The problem here is a surface of mixed character. The target is mannosyl-glycoprotein endo-beta-N-acetylglucosaminidase from Actinomycetes, and the stretch modelled may be only one of its domains. Its site runs along a strand, Y63 to D65, and the loops on either side, where acids (D62, D65, D67) alternate with bases (R57, R59, R66). Beyond the strand lie a nonpolar loop around F123 and helix residues such as Q54, E125 and A126. A binder has to pair charges along one part and offer nonpolar surface to another.

The binder is a nanobody, numbered sequentially along the chain shown. Its CDR3 lies along the charged strand, while CDR2 reaches toward F123 and the helices. No laboratory measurement enters here: the structures and the effects on binding are all computed.

Target sequence: MPDAAVPAAQCTLPGSGFTLTGEQITNARIIAQIALDRGLPQRAVVIALATAMQESRLRNIDYGDRDSLGLFQQRPSQGWGTPQQVQDPAYAAGKFYDHLVQVPDWPTRRLTDAAQIVQRSGFPEAYQKHEVMAVELAAALAHGDLACS
Starting binder, the first incumbent: QVQLVESGGGSVQAGGSLRLSCAASGSTSSFSAIGWFRQAPGKEREGVAALKLLFDDTYYANSVKGRFTVSLDNAKNTVYLQMNSLKPEDTALYYCAARRLLRAGETPRDNDEYWGQGTQVTVSA

Predicted structure:
């Protein structure tokens, strides 16, 4: 197998054909594992994946608007944690779930409404477009069905 | 100190068009996002359209999708909102707003979010 010009590793969702990089998949697995560790239903993973895709493209970024950082663009100045903590994917997912489970009727709410209550963004409908991808990704992570190259 | 100045508001009949402009006094490359919000009397301020510059993403409120278009002219540091097929319910004070891009280790400042003064749009039946 030639080493030159080989594309970076990526995984493809079988239904939609949506592609994700190795970094995105690694972070998505962490998000899913934290929910599993907390005994949360799959719906929590779906909401978290859609939120992180909207906020950071599932990348653990060290930049953002104002002091927002990490997968969920959490703000240290708003009590989410230190800059180091919010850039720790497991910590950030944990803090997201801490808030999500306090949202009234969160398992049955529209995804974007639940995400918005947690994130308090200026565009409440922005998360909804990621739901189909997030459902597929959460299912693939649960069943090990990712087609990675 | 970044300043945002809106222009292009006014009165128009339903079905008409307006183009709002938002001129930034500094480079728009320093923003993580820039866009348009509106507030009708007695209602909460809502996002209308935005450019999320981090990922070249564009957002629209469901109520304006297909009718409004946001765009950026980097050379002029100006964001536009093209509003077509206007309806009376689009009547509102329209604000331009931007958020500063920060990296980890940079110190947040008091005004990392910038707002213009607003420009009135009135759509008559």
């Amino acid at each position: 197998m030639p080493d030159a010009a080989v594309p970076a590793a990526q995984c493809t969702l079988p239904g939609s054909g949506f592609t994700l990089t190795g970094e995105q998949i690694t972070n998505a697995r962490i998000i899913a594992q934290i929910a599993l560790d907390r005994g949360l239903p799959q719906r929590a993973v779906v909401i978290a994946l859609a939120t992180a895709m909207q906020e950071s493209r599932l990348r653990n970024i060290d930049y953002g608007d104002r002091d927002s950082l990490g997968l969920f663009q959490q703000r240290p100045s708003q009590g989410w944690g230190t800059p180091q903590q919010v850039q720790d994917p497991a910590y950030a997912a944990g803090k997201f779930y801490d808030h999500l489970v306090q949202v009234p009727d969160w398992p049955t709410r529209r995804l974007t409404d639940a995400a918005q209550i947690v994130q308090r963004s200026g565009f409440p409908e922005a998360y909804q477009k990621h739901e189909v991808m997030a459902v597929e990704l959460a299912a693939a992570l649960a069943h090990g069905d990712l087609a990675c190259s | 100190q970044v300043q945002l100045v809106e222009s292009g508001g006014g009165s128009v009949q339903a079905g008409g068009s307006l183009r709002l402009s938002c001129a930034a006094s500094g480079s728009t490359s320093s923003f993580s996002a820039i866009g348009w919000f509106r507030q009708a009397p007695g209602k909460e301020r809502e996002g209308v359209a935005a450019l999320k510059l981090l990922f070249d993403d564009t957002y629209y409120a469901n109520s304006v999708k297909g009718r409004f278009t946001v765009s950026l002219d980097n050379a002029k540091n100006t964001v536009y909102l093209q509003m077509n097929s206007l309806k009376p319910e689009d009547t509102a004070l329209y604000y331009c707003a931007a958020r500063r891009l920060l990296r980890a280790g940079e110190t947040p400042r008091d005004n990392d979010e910038y707002w213009g003064q607003g420009t009135q749009v009135t759509v008559s039946a």

Each step below tries one or more substitutions on the incumbent, the best design so far.

**Step 1: F55Y**

Annotation for F55Y: predicted affinity-reducing, by a wide margin. The incumbent keeps F55.

In CDR2, the binder's F55 rests against the target's S56 and R57. With Y55 the model finds no placement it can trust, so there are no new contacts to read. The two side chains differ by a single hydroxyl, so the likely trouble is a polar group where a purely nonpolar ring had been.

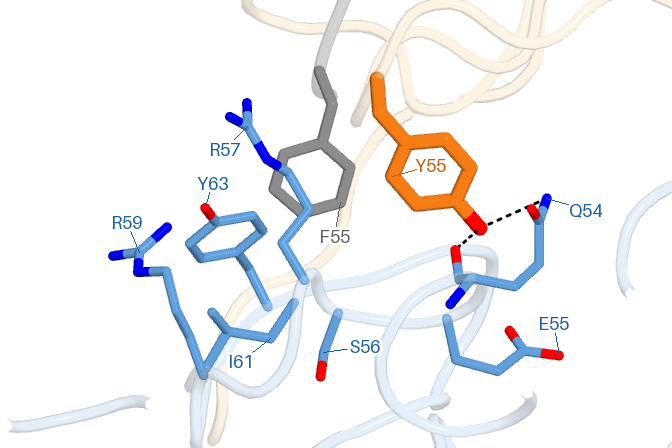
F55Y in close-up, with the old side chain in gray, the new one in orange and target residues, including S56 and R57, in blue. Throughout, dashed lines are the polar contacts of just the one model drawn; the text follows the consensus of the predictions, so the two can differ.

**Step 2: S32R and L102N**

Swap in S32R and L102N together and the binder ends up, by prediction, much weaker. Neither is carried forward.

S32, in CDR1, touches the target's D65. L102, in CDR3, lies against R66, and its backbone hydrogen-bonds with the backbone of G64. The double variant has no reliable modelled pose, so the fate of these contacts is unknown. Arginine's charge could in principle attract D65, but it is far larger than serine, and that bulk may be the difficulty. The pair does not show which substitution does the harm.

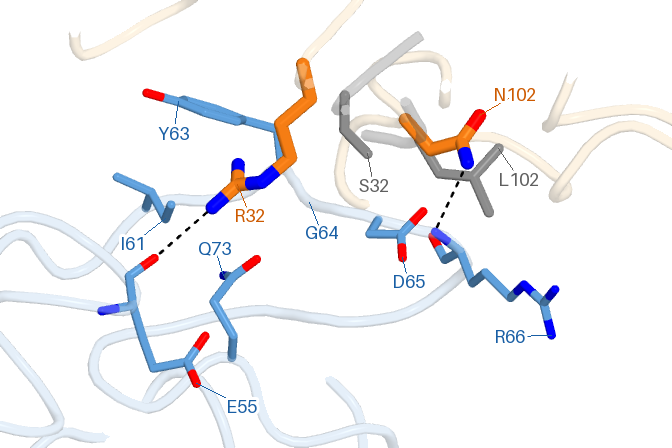
Close-up of S32R and L102N, with target residues including G64, D65 and R66.

**Step 3: L101Y**

Grafting L101Y onto the incumbent is expected to loosen its grip on the target. The drop is clear, though not among the most severe, and L101 stays.

L101 sits in CDR3 and packs against the target's Y63 and G64. Y101 yields no dependable pose. The new side chain is still largely aromatic and could in principle suit Y63, so its greater bulk is the more plausible objection.

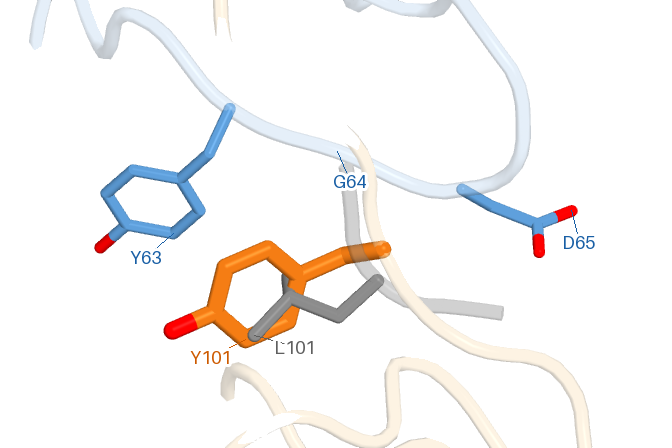
Close-up of L101Y, with target residues Y63, G64 and D65.

**Step 4: A104R**

Introducing A104R is predicted to lower binding to the target severely. The incumbent is unchanged.

A104 is a small CDR3 residue touching D62 and L69, and its backbone hydrogen-bonds with the backbone of D62. The model cannot place R104 convincingly. Opposite charges would favor arginine beside D62, so charge alone does not account for the loss; size probably does, since a long side chain replaces a single methyl group.

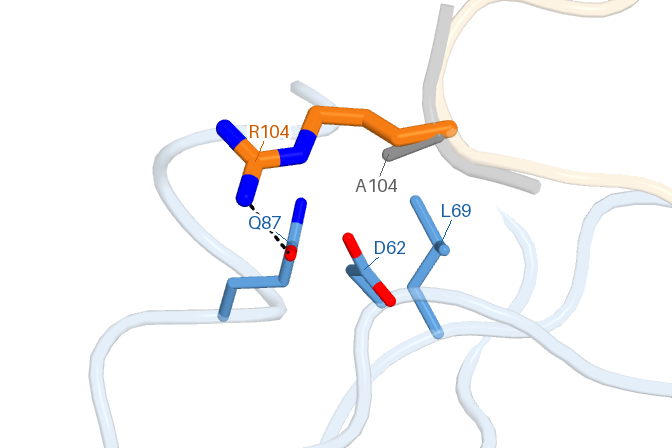
Close-up of A104R, with target residues D62, L69 and Q87.

**Step 5: L101K and L102Q**

L101K and L102Q, made together, leave the binder's hold on the target, versus the incumbent, much tighter by prediction. Both are carried forward.

The gain does not come from more contact at position 101: L101 packed on Y63 and G64, whereas K101 only grazes G64. Q102 keeps what L102 had, the backbone hydrogen bond with G64 and the contact with R66. Elsewhere, L54 now reaches G64, R103 packs on D62 and D112 forms a salt bridge with R75, while P108 lets go of D67. Perhaps two polar side chains simply suit this charged stretch better than two nonpolar ones. The gain belongs to the pair and cannot be divided.

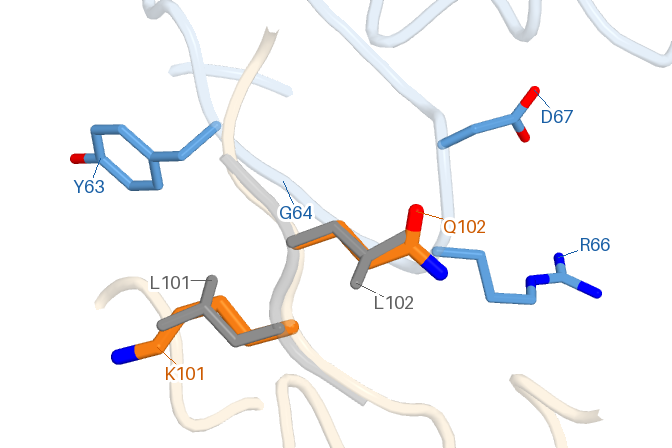
Close-up of L101K and L102Q, with target residues Y63, G64, R66 and D67.

**Step 6: F55E and D112E**

Annotation for F55E with D112E: affinity-reducing, and heavily so, in the prediction. The incumbent keeps F55 and D112.

The binder's F55 still packs on S56 and R57. D112, in CDR3, touches R66 and pairs with R75, though it also sits near the like-charged D67. The double variant gives no trustworthy pose. D112E preserves the charge and adds only length, whereas F55E puts a charged group in place of a nonpolar ring. That makes F55E the likelier culprit, but the two are not tested apart.

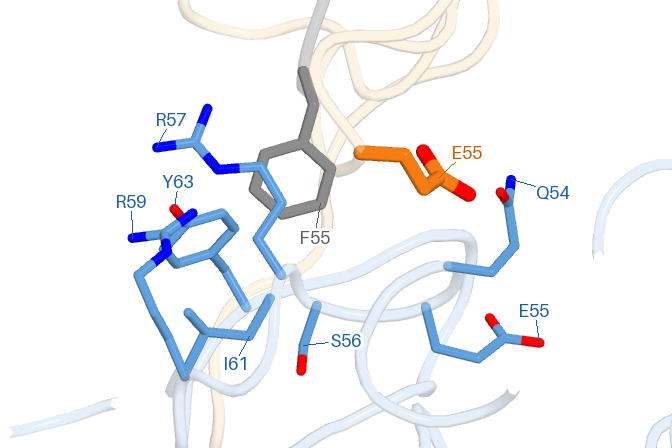
Close-up of F55E, with target residues including S56, R57 and I61.

**Step 7: K101R and E113R**

Swap in K101R and E113R and the binder ends up far weaker, according to the model. Both are dropped.

K101 barely meets G64, while E113, also in CDR3, forms a salt bridge with the target's R66. No credible pose emerges for the variant. K101R keeps its positive charge, but E113R turns an attraction to R66 into a likely repulsion. That reversal is the more obvious liability, although K101R cannot be cleared.

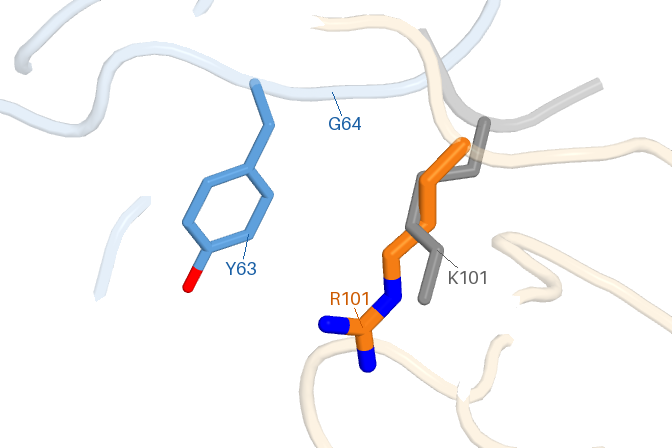
Close-up of K101R, with target residues Y63 and G64.

**Step 8: Y59H and A104Y**

Grafting Y59H and A104Y onto the incumbent loosens its predicted grip on the target, plainly but not drastically. Y59 and A104 remain.

In CDR2, Y59 packs on F123, E125 and A126, and its side chain hydrogen-bonds to the backbone of E125. H59 keeps F123 and A126 and gains a hydrogen bond to Q54, but loses E125. Y104 retains all of A104's contacts and adds P83 and a hydrogen bond to Q84. Extra contacts at 104 therefore do not rescue the pair. The smaller ring at 59 may cost more than it returns, though the contacts do not settle it.

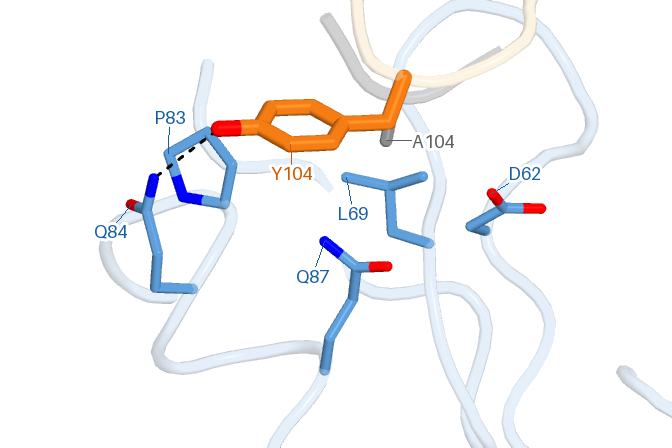
Close-up of A104Y, with target residues including D62, L69, P83 and Q84.

**Step 9: P108S**

Introducing P108S is predicted to raise binding to the target, a clear gain. S108 joins the incumbent.

This CDR3 position has no steady contact with the target, either as proline or as serine. The contacts therefore offer no explanation. An effect on the loop itself is possible, but nothing here shows one.

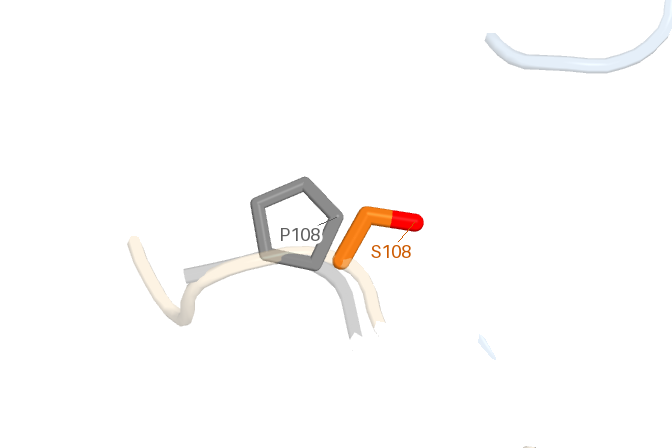
Close-up of P108S, where no target residue is close enough to be drawn.

**Step 10: R103I**

R103I leaves the binder's hold on the target, versus the incumbent, far looser in the computed result. R103 stays.

In CDR3, R103 packs on D62 and Y63 and forms a salt bridge with D62. I103 only skims those two residues. Farther off, F55 gains I61, but Y59 loses its hydrogen bond to the backbone of E125, and N62 loses both its hydrogen bond and its packing with E125. The simplest inference is that a neutral side chain cannot replace the charge pairing with D62.

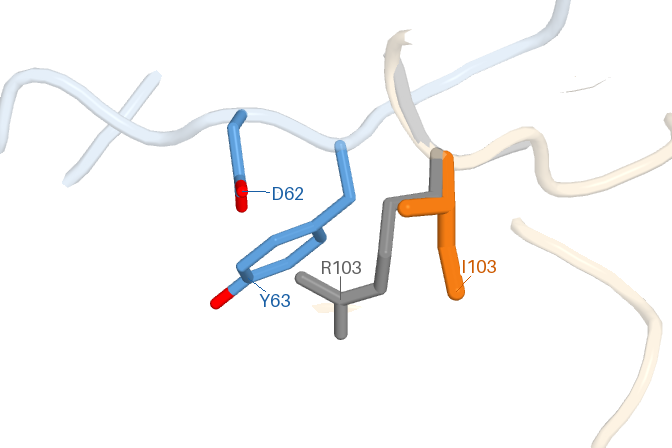
Close-up of R103I, with target residues D62 and Y63.

**Step 11: Y59R**

Annotation for Y59R: strongly affinity-reducing, as predicted. The incumbent retains Y59.

The tyrosine lies against F123, E125 and A126 and hydrogen-bonds to the backbone of E125. R59 has no pose worth reading. Its charge might have been drawn to the acidic E125, but it brings no aromatic ring to F123, and that absence may matter more.

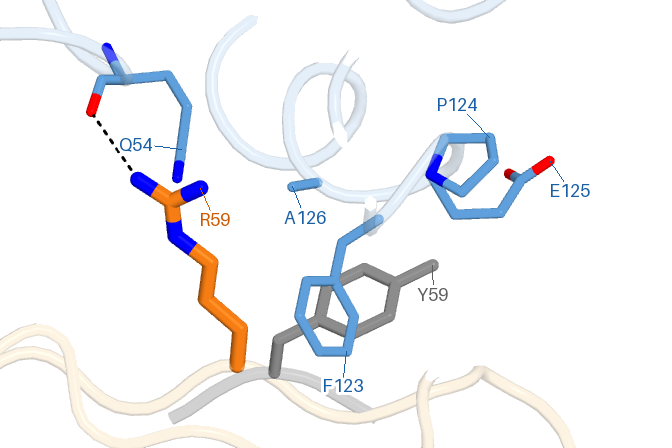
Close-up of Y59R, with target residues including F123, E125 and A126.

**Step 12: R103N and E113Q**

Swap in R103N and E113Q and the binder ends up much weaker in the model. Neither is adopted.

Both substitutions remove a charge. N103 has only faint contact with D62 and Y63, without the salt bridge to D62, and Q113 has no steady contact where E113 paired with R66. F55 gains I61 and D57 gains a hydrogen bond to Q54, yet Y59 loses its contacts with E125 and N62 its hydrogen bond there. Losing two charge pairs is a reasonable explanation, with the share of each unknown.

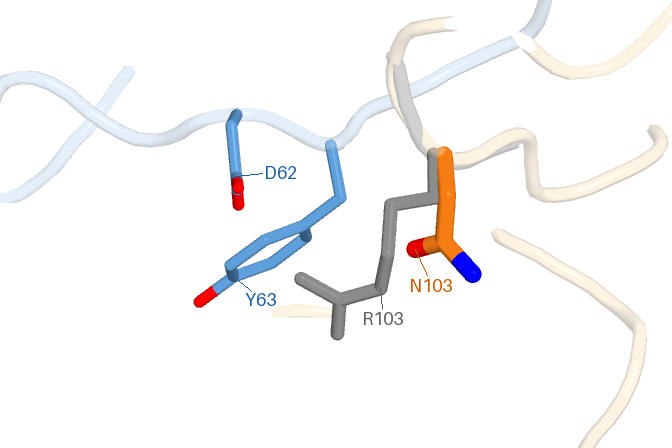
Close-up of R103N, with target residues D62 and Y63.

**Step 13: T28V and K52L**

Grafting T28V and K52L onto the incumbent improves its predicted grip on the target, by a clear step. Both are kept.

Position 28, in CDR1, has no steady target contact before or after. Position 52, in CDR2, packs on F123 as lysine and still does as leucine. A nonpolar side chain is a natural match for phenylalanine, which may favor L52, but the two substitutions arrive together and V28's part is unknown.

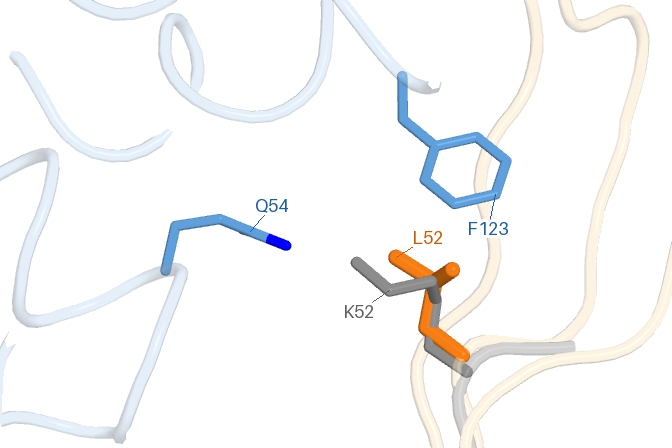
Close-up of K52L, with target residues Q54 and F123.

**Step 14: I34M and R99Y**

Introducing I34M and R99Y is expected to leave binding to the target essentially intact. With no gain, the incumbent stands.

Position 34, in CDR1, makes no steady contact in either form. R99, in CDR3, packs on D65 and R66, forming a salt bridge with D65 while sitting close to the like-charged R66. Y99 still packs on both and adds F123. Giving up the attraction to D65 may be offset by escaping the repulsion from R66.

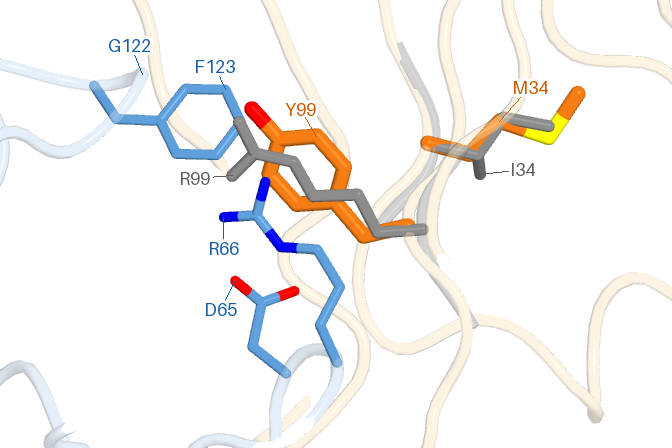
Close-up of I34M and R99Y, with target residues D65, R66, G122 and F123.

**Step 15: R99L**

R99L leaves the binder's hold on the target, versus the incumbent, about as it was, by prediction. It is not carried forward.

L99 still packs on D65 and R66 without the salt bridge, and K101 now packs on Y63. As with tyrosine, a neutral side chain sheds both the favorable and the unfavorable charge contact, which may explain the near balance.

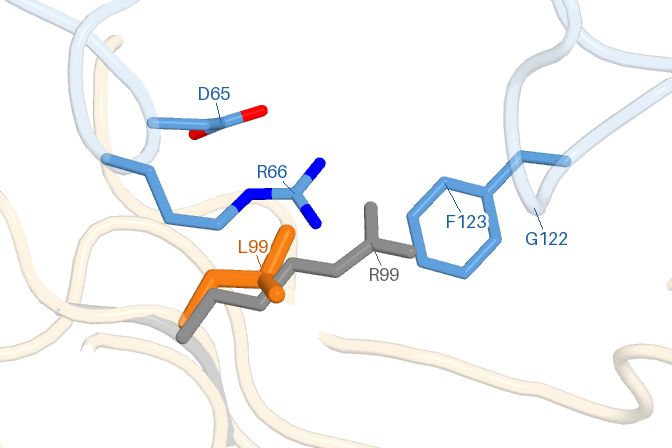
Close-up of R99L, with target residues D65, R66, G122 and F123.

**The best design**

The overall best is the incumbent from step 13, carrying T28V, K52L, L101K, L102Q and P108S. It is predicted to bind far better than the starting binder.

Final binder sequence: QVQLVESGGGSVQAGGSLRLSCAASGSVSSFSAIGWFRQAPGKEREGVAALLLLFDDTYYANSVKGRFTVSLDNAKNTVYLQMNSLKPEDTALYYCAARRKQRAGETSRDNDEYWGQGTQVTVSA

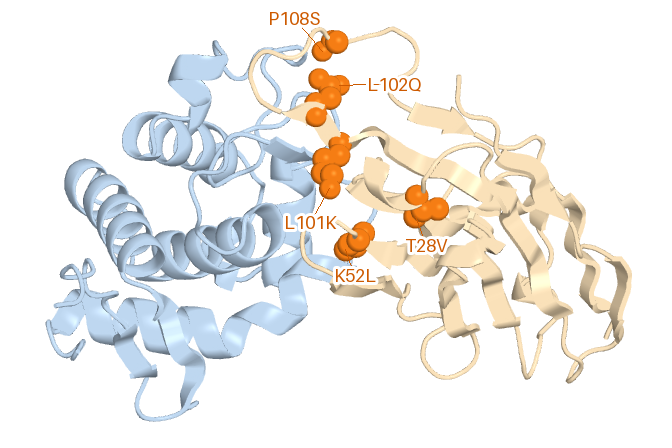
The whole final complex, with the target in pale blue, the binder in pale orange and the side chains that differ from the start as orange spheres.

**What this target wants from a binder**

The predictions favor a binder that matches each part of the site in kind. Along the charged strand, position 103 wants a positive side chain for D62: isoleucine fails there alone, and asparagine fails alongside E113Q. Position 113 appears to want an acid for R66, though it is only ever changed with a partner. Position 104 wants to stay small; arginine is costly, and tyrosine does not help when paired with Y59H.

Toward the helices and F123, position 55 favors phenylalanine, with even tyrosine predicted to be much worse. Position 59 favors tyrosine, which serves both F123 and the backbone of E125. Leucine at 52 suits F123, with the caveat that it comes with T28V.

At 101 and 102, lysine and glutamine work well as a pair, while tyrosine at 101 does not. Position 99 is tolerant: arginine, leucine and, alongside I34M, tyrosine come out about equal. Serine at 108 helps for reasons the contacts do not reveal.

What to avoid is bulk at 104, polar or charged replacements for F55, and the loss of the charge at 103. Nor is a longer list of contacts a reliable guide: A104Y adds some without a gain, and P108S gains without any.